Designing a minibinder against SigS

The target is the RNA polymerase sigma factor SigS.

Target sequence: MSFEQLLQDNERIIHYLIHKYRLHYMYDDMYQLATIKLWDIYHTYDPTKTPDMQQYIFTKLNFCFIDEIRRLKRELDRYAPMEALETMTYQDESLVEYQSFIELLKPNEYTWLMLTLEGYKQKEIAQLMNLSTSSLKAYRKSCQKKLQKLI

Starting minibinder sequence: GLEERRRLFREHVAEHGLDRVAEKAARVLRRAARTSPLAFVAYLLFVKDADPAEKEENARLVFLDLSEFGYYEPFKRALAEN

Predicted complex (target, then binder):
Amino acid sequence: MSFEQLLQDNERIIHYLIHKYRLHYMYDDMYQLATIKLWDIYHTYDPTKTPDMQQYIFTKLNFCFIDEIRRLKRELDRYAPMEALETMTYQDESLVEYQSFIELLKPNEYTWLMLTLEGYKQKEIAQLMNLSTSSLKAYRKSCQKKLQKLI
Amino acid sequence: GLEERRRLFREHVAEHGLDRVAEKAARVLRRAARTSPLAFVAYLLFVKDADPAEKEENARLVFLDLSEFGYYEPFKRALAEN
């Protein structure tokens, strides 16, 4: 089995973890991190010690994501220390507020925001949604107003 | 509350100037965005490609977001830097 096949077979786990930890805003970074970890697993996996490869991959990727979240929070904490993740039940107040904000969005506003978070240019989003760039500017203004209602 | 945060913003602008306040708030928000999805959304909505004609309003809204998200102390520290 090639590494490319292993990656293909496990892309769903990567997408699941990105969704689970609400990491869409850094999707490419987390996908790259997961790919690097899968490369390490591909070369070090021992079926005699860990016979369930899919569970092993899930566990290793899950801890990899947790470790990266903790590392990023330590970088931010230089100005004001923040608590590290304690368990898999980690709840950042910003993540909770993010979910509350997302629930206020109309379907088109949500679609626009998700495409923007994934790095699409506004011109590309206009084509994908079959809308004008002026409509996208209106979605931006609406999202701004809805965010301000939450704070 | 909200009124006190608005007063603090005006005080910082009076002391340091709008340009410095806006720059430091945006810098702190961008760093917060690396670990906070809501901070990243605020960065995209108020900082990235922002209209210069809206500079003071956007800076004020960024400051209000920072203080709500718990990044006011990093902002004050950034203002104290040369």

Every structure here, and every verdict on whether a change helps, hurts or preserves binding, is computed rather than measured.

With L61P, the first change, predicted binding comes out far weaker than for the starting design. Leu61, in the binder's fourth helix, rests against the target's Gln148, whereas the proline variant cannot be placed reliably on the target. Proline lacks the backbone NH that helical hydrogen bonding needs, so the damage probably extends beyond that contact to the helix itself. The starting design remains the current lead.

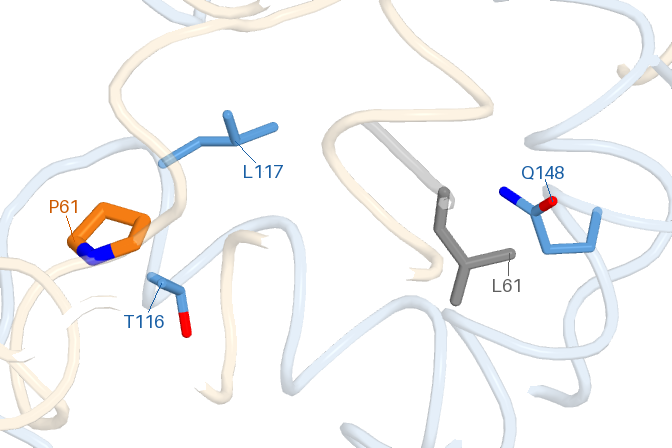
L61P overlaid on the earlier pose, with the old side chain in gray, the new one in orange, and target residues Thr116, Leu117 and Gln148 in blue. Here and below, any dashes link polar atoms that lie close in one sampled model; a bond that most other predictions lack is treated as absent in the text.

For L45R, the model predicts impaired binding. Leu45, in the binder's third helix, nestles among the target's Trp112, Cys143, Gln144 and Leu147, while its backbone hydrogen-bonds to Arg140 and Gln144. With arginine, no convincing bound arrangement emerges, plausibly because a charge is costly to bury in such a largely nonpolar patch. Leucine stays.

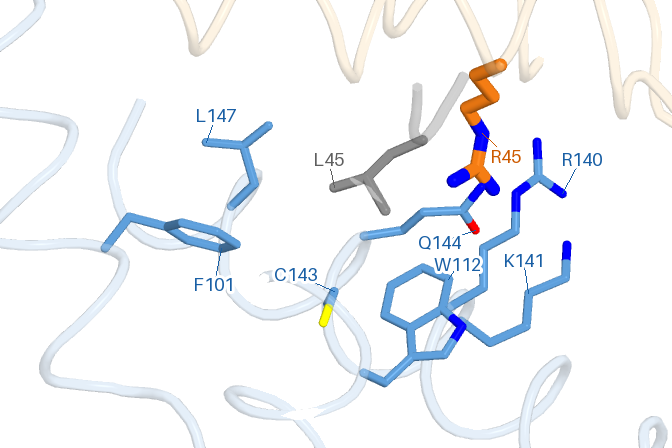
L45R overlaid on the earlier pose, among target residues including Trp112, Arg140, Gln144 and Leu147.

The P37D variant is compared with the current lead, and its predicted binding is worse. Pro37, early in the binder's third helix, lies against the target's Tyr98. Aspartate leaves the binder's placement uncertain. A likely reason is that proline's nonpolar ring suits an aromatic neighbor better than a carboxylate does, and the change is dropped.

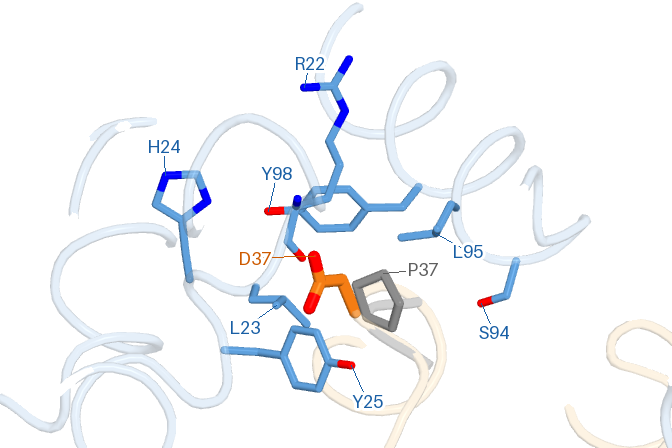
P37D overlaid on the earlier pose, near target residues including Tyr25, Leu95 and Tyr98.

With R77Y, computed binding is about equal to that of the current lead. Neither arginine nor tyrosine makes lasting contact with the target from this spot in the binder's fifth helix. Although the binder shifts, the new ring finds no steady partner, and it is not carried forward.

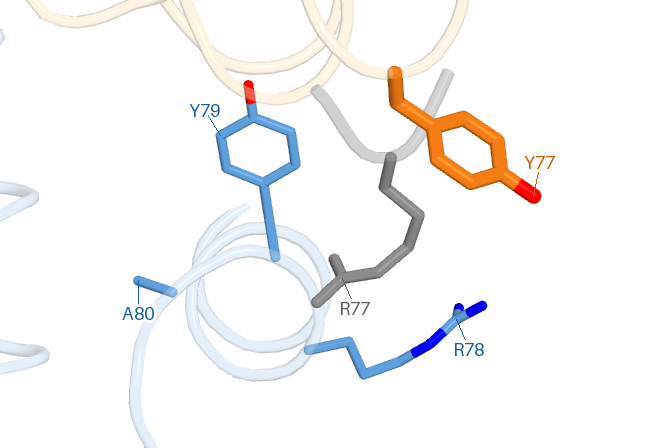
R77Y, shown with target residues Arg78, Tyr79 and Ala80.

The prediction for D65F is greatly improved binding. Asp65, in the binder's fourth helix, only grazes the target's Leu147 and Ile151, while phenylalanine settles against Ile151. Trading a charge for a broad hydrophobic ring appears to suit this greasy surface. Elsewhere, the binder's Arg5 gains a hydrogen bond to the backbone of target Ile151, and binder Leu44 meets target Thr116, which may also help. This variant becomes the current lead.

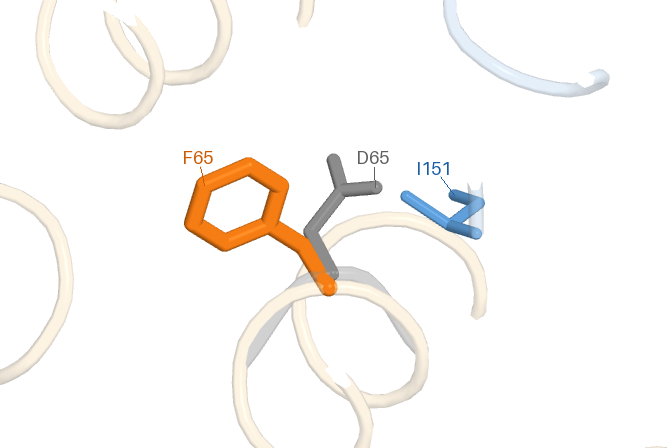
D65F beside the target's Ile151, with the old binder overlaid on the new pose.

Set against this new lead, the K48E variant is judged equivalent in predicted binding. This binder loop residue hydrogen-bonds to the target's Arg140 through its backbone, and the bond survives the charge reversal. Glutamate adds a salt bridge to target Arg12, while binder Arg30, Arg34 and Pro37 pick up target Glu11, Tyr27 and His19, respectively. Why these additions bring no gain is unclear. Lys48 is retained.

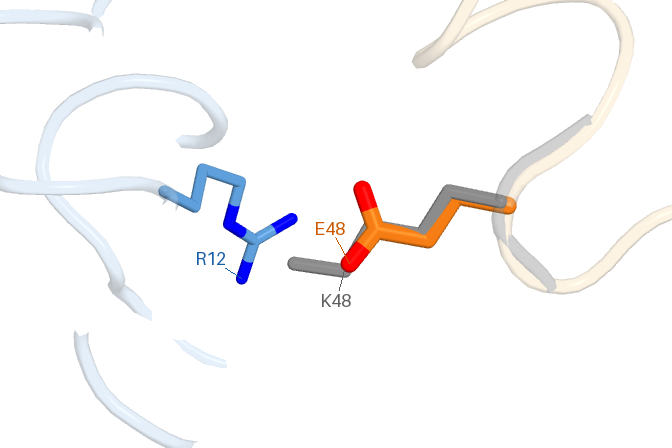
K48E and the target's Arg12, with the old binder overlaid on the new pose.

With F65T, modelled binding comes out weaker than for the current lead. Threonine only brushes the target's Ile151, where phenylalanine sits snugly. Both it and the original aspartate are small and polar, which suggests that removing the charge is not enough and that the position benefits from nonpolar reach. The binder keeps Phe65.

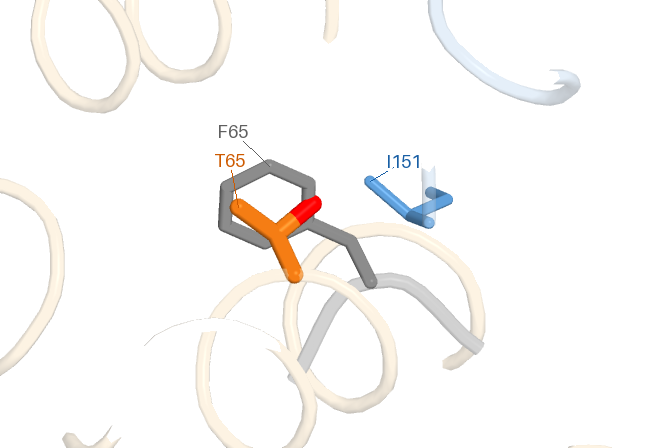
F65T beside the target's Ile151.

For L45P, the model returns severely impaired binding. The binder's Leu45 fits against the target's Trp112, Cys143, Gln144 and Leu147, but with proline there is no dependable pose. Proline probably both underfills this patch and distorts the backbone that bonds to target Arg140 and Gln144, which could explain a larger penalty than arginine's. The change is discarded.

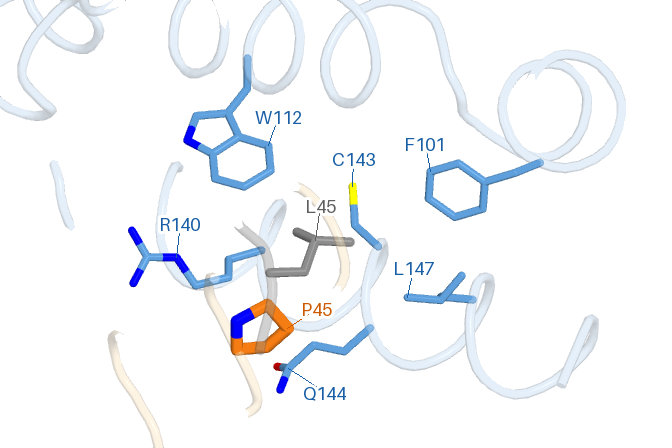
L45P among target residues Phe101, Trp112, Arg140, Cys143, Gln144 and Leu147.

The next round weighs A42Y against the current lead, and its predicted binding is far worse. Ala42, in the binder's third helix, makes only glancing contact with the target's Leu147. Tyrosine presses on both Leu147 and Ile151, but the binder moves. Its Phe65 and Arg5 lose target Ile151 and its Val41 loses target Leu113, although its Pro37 and Phe69 gain target Leu95 and Ser94. The ring seems to wedge into a space too tight for it, so alanine stays.

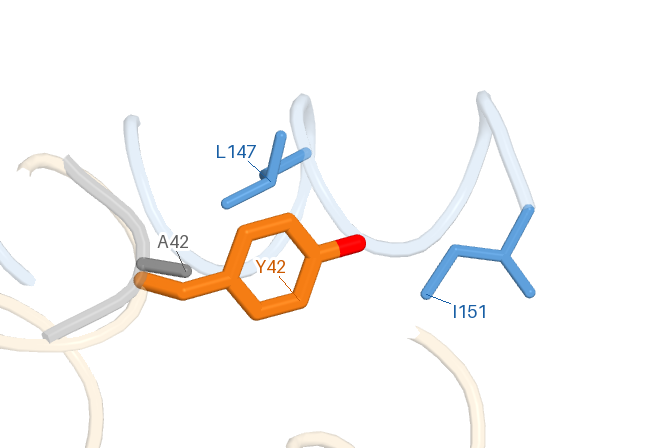
A42Y near the target's Leu147 and Ile151, with the old binder overlaid on the new pose.

With L44T, predicted binding comes out stronger than for the current lead. Leu44, in the binder's third helix, touches the target's Thr116 and Leu117. Threonine gives up Thr116 but keeps Leu117 and the backbone hydrogen bond to target Arg140. The binder resettles, bringing its Pro37 onto target Leu95 and its Tyr71 onto target Tyr90, while its Arg5 loses the bond to target Ile151. The local contacts do not explain the gain, though a smaller side chain may let the whole binder seat better. The current lead now carries D65F and L44T.

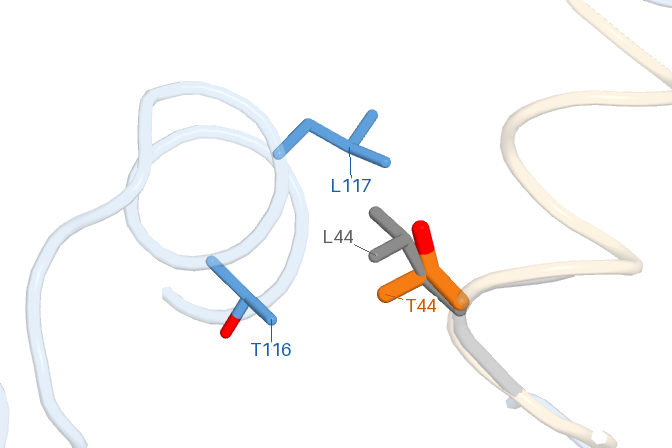
L44T near the target's Thr116 and Leu117, with the old binder overlaid on the new pose.

The model's verdict on F40S is essentially unaltered binding. Phe40, in the binder's third helix, leans on the target's Tyr25 and Leu117. Serine hardly reaches Leu117, and binder Pro37 slips off target Leu95. Losing a whole ring so cheaply suggests that these contacts contribute little. The current lead is unchanged.

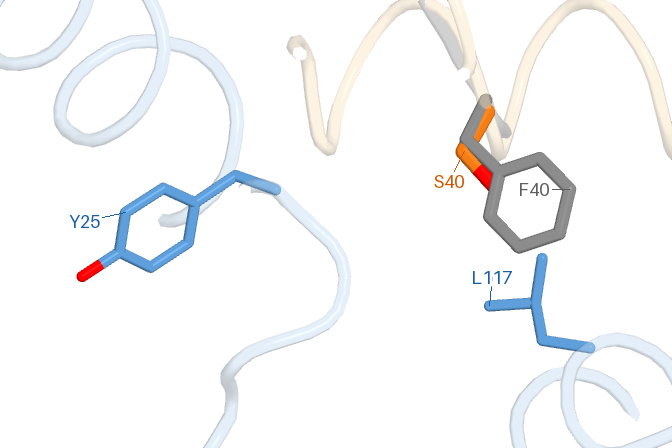
F40S with target residues Tyr25 and Leu117.

The V41W variant is judged far worse than the current lead in computed binding. Val41, in the middle of the binder's third helix, fits against the target's Tyr98, Phe101 and Leu117. Tryptophan keeps these partners and adds Ile102, Leu113 and Met114, but displaces the binder. Binder Leu45 gains target Leu113, while binder Ser36, Pro37 and Leu38 lose target Ser94, Leu95 and Tyr98, respectively. The bulky indole apparently makes its own contacts at its neighbors' expense. Valine is kept.

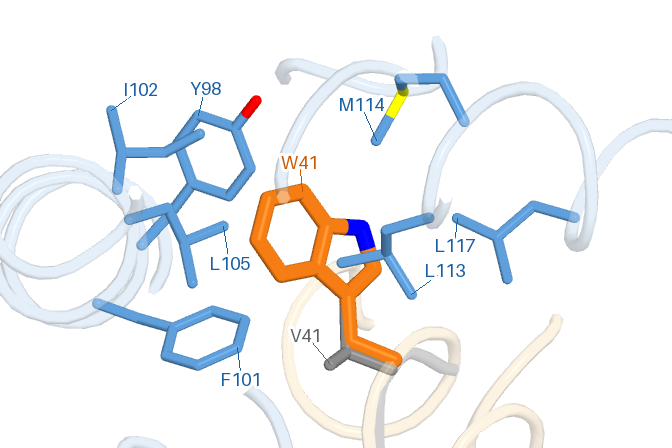
V41W among target residues including Tyr98, Phe101, Leu113 and Leu117.

With R77E, expected binding is about level with the current lead. Like arginine and tyrosine, glutamate finds no steady target partner from this fifth-helix position, so its charge seems to matter little. Binder Pro37 and Tyr71 lose target Leu95 and Tyr90 at no evident cost. The change is not adopted.

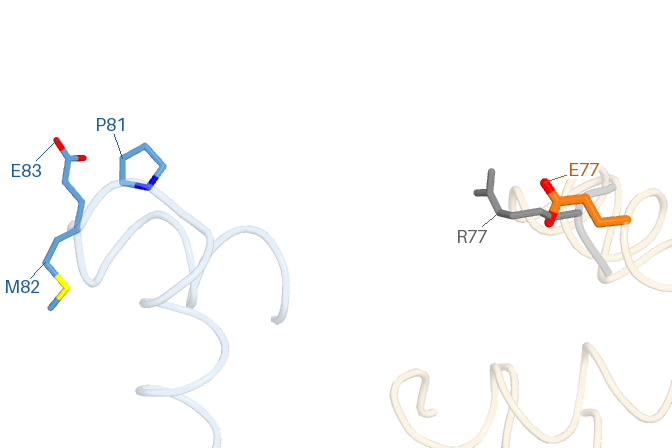
R77E, shown with target residues Pro81, Met82 and Glu83.

For R27Q, the model predicts much the same binding. This position in the binder's second helix has no stable contact with the target before or after, which may be why its charge is dispensable. The pose moves and binder Tyr71 again leaves target Tyr90, suggesting that this pairing is optional. Arg27 stays in the binder.

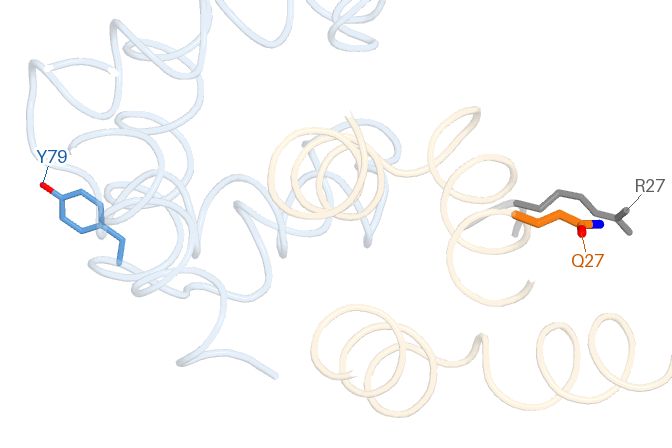
R27Q, shown with the target's Tyr79.

Compared with the current lead, the T35N variant has equivalent predicted binding. Thr35, at the end of the binder's second helix, makes a backbone hydrogen bond to the target's Gln91, whereas asparagine merely skims target Lys20 in a shifted pose. Binder Ser36 loses its hydrogen bond to target Ser94, and binder Pro37 and Tyr71 part from target Leu95 and Tyr90. This region appears able to rearrange freely. Threonine is retained.

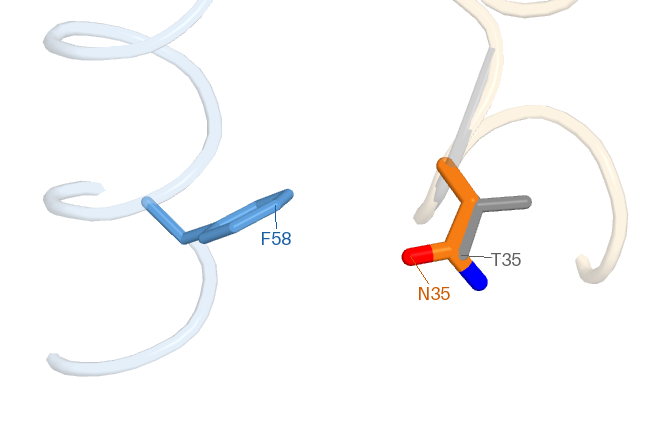
T35N and the target's Phe58, with the old binder overlaid on the new pose.

With A33M, modelled binding comes out about equal to that of the current lead. Ala33, in the binder's second helix, lightly touches the target's Tyr25, and methionine finds no lasting partner despite its length. As the pose shifts, binder Phe69 gains target Ile151, while binder Ser36 and Tyr71 lose target Ser94 and Tyr90. These effects may be small or may cancel, and the change is left out.

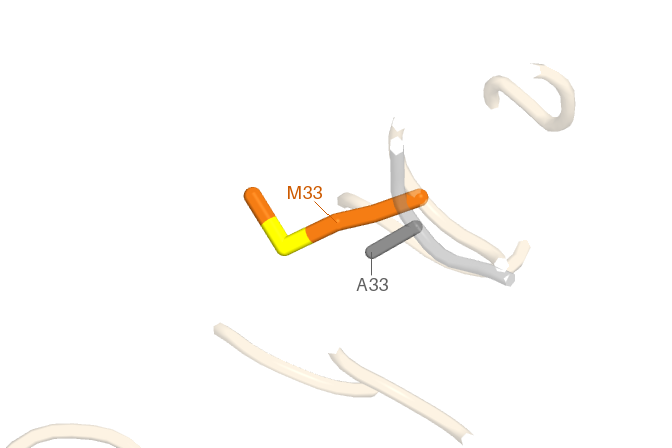
A33M, with no target residue close enough to draw.

The prediction for F40Y is essentially unchanged binding. The binder's Phe40 contacts the target's Tyr25 and Leu117. Tyrosine loses Tyr25 but stays against Leu117 and hydrogen-bonds to its backbone. Such a bond may simply replace one to water, and together with serine this points to a tolerant position. Phenylalanine remains.

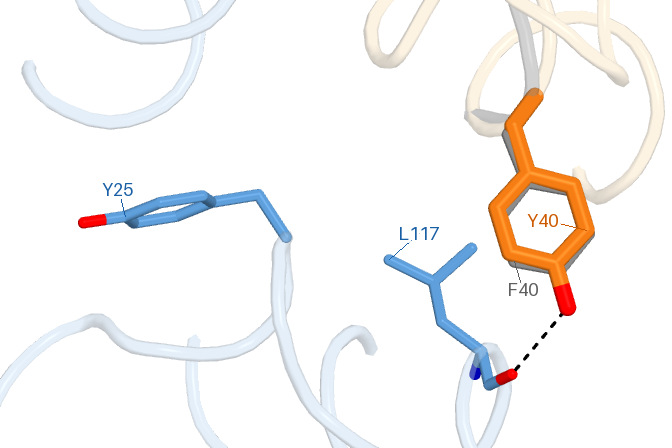
F40Y with target residues Tyr25 and Leu117.

The best design overall combines D65F and L44T. It is predicted to bind far better than the starting design, and its interface is modelled with confidence.

Final sequence: GLEERRRLFREHVAEHGLDRVAEKAARVLRRAARTSPLAFVAYTLFVKDADPAEKEENARLVFLFLSEFGYYEPFKRALAEN

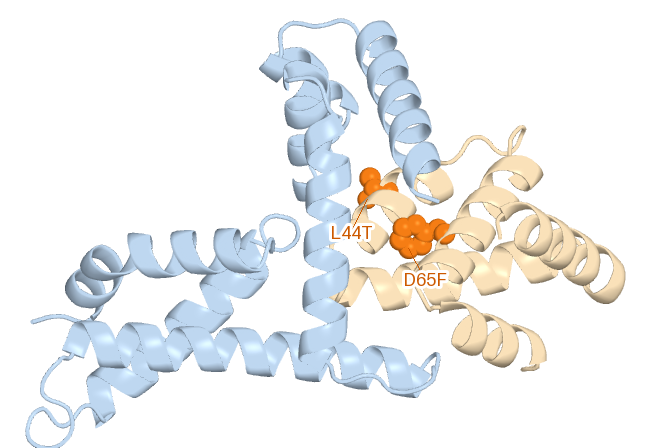
The whole final complex, with the target in pale blue, the binder in pale orange, and the side chains changed by L44T and D65F as orange spheres.

The predictions favor a binder that lays its third helix along the hydrophobic surface formed by the target's Tyr98, Phe101, Trp112, Leu117 and Leu147. On the binder, that means proline at 37, a compact valine at 41 and leucine at 45, with Leu38 and Phe46 adding nonpolar contacts that these rounds do not test. Small residues suit the neighboring positions, with alanine preferred to tyrosine at 42 and threonine to leucine at 44. The backbone at 44 and 45 also hydrogen-bonds to the target's Arg140. In the binder's fourth helix, the predictions favor keeping Leu61 against target Gln148 and placing a large hydrophobic side chain such as phenylalanine at 65, against target Ile151.

In the binder, they argue against proline at 45 or 61, aspartate at 37, arginine at 45, small polar residues at 65, and bulky rings at 41 or 42, even when those rings touch more of the target. The changes tried at 27, 33, 35, 40, 48 and 77 make little predicted difference. For this target, the models reward nonpolar side chains of the right size more than an extra salt bridge or hydrogen bond.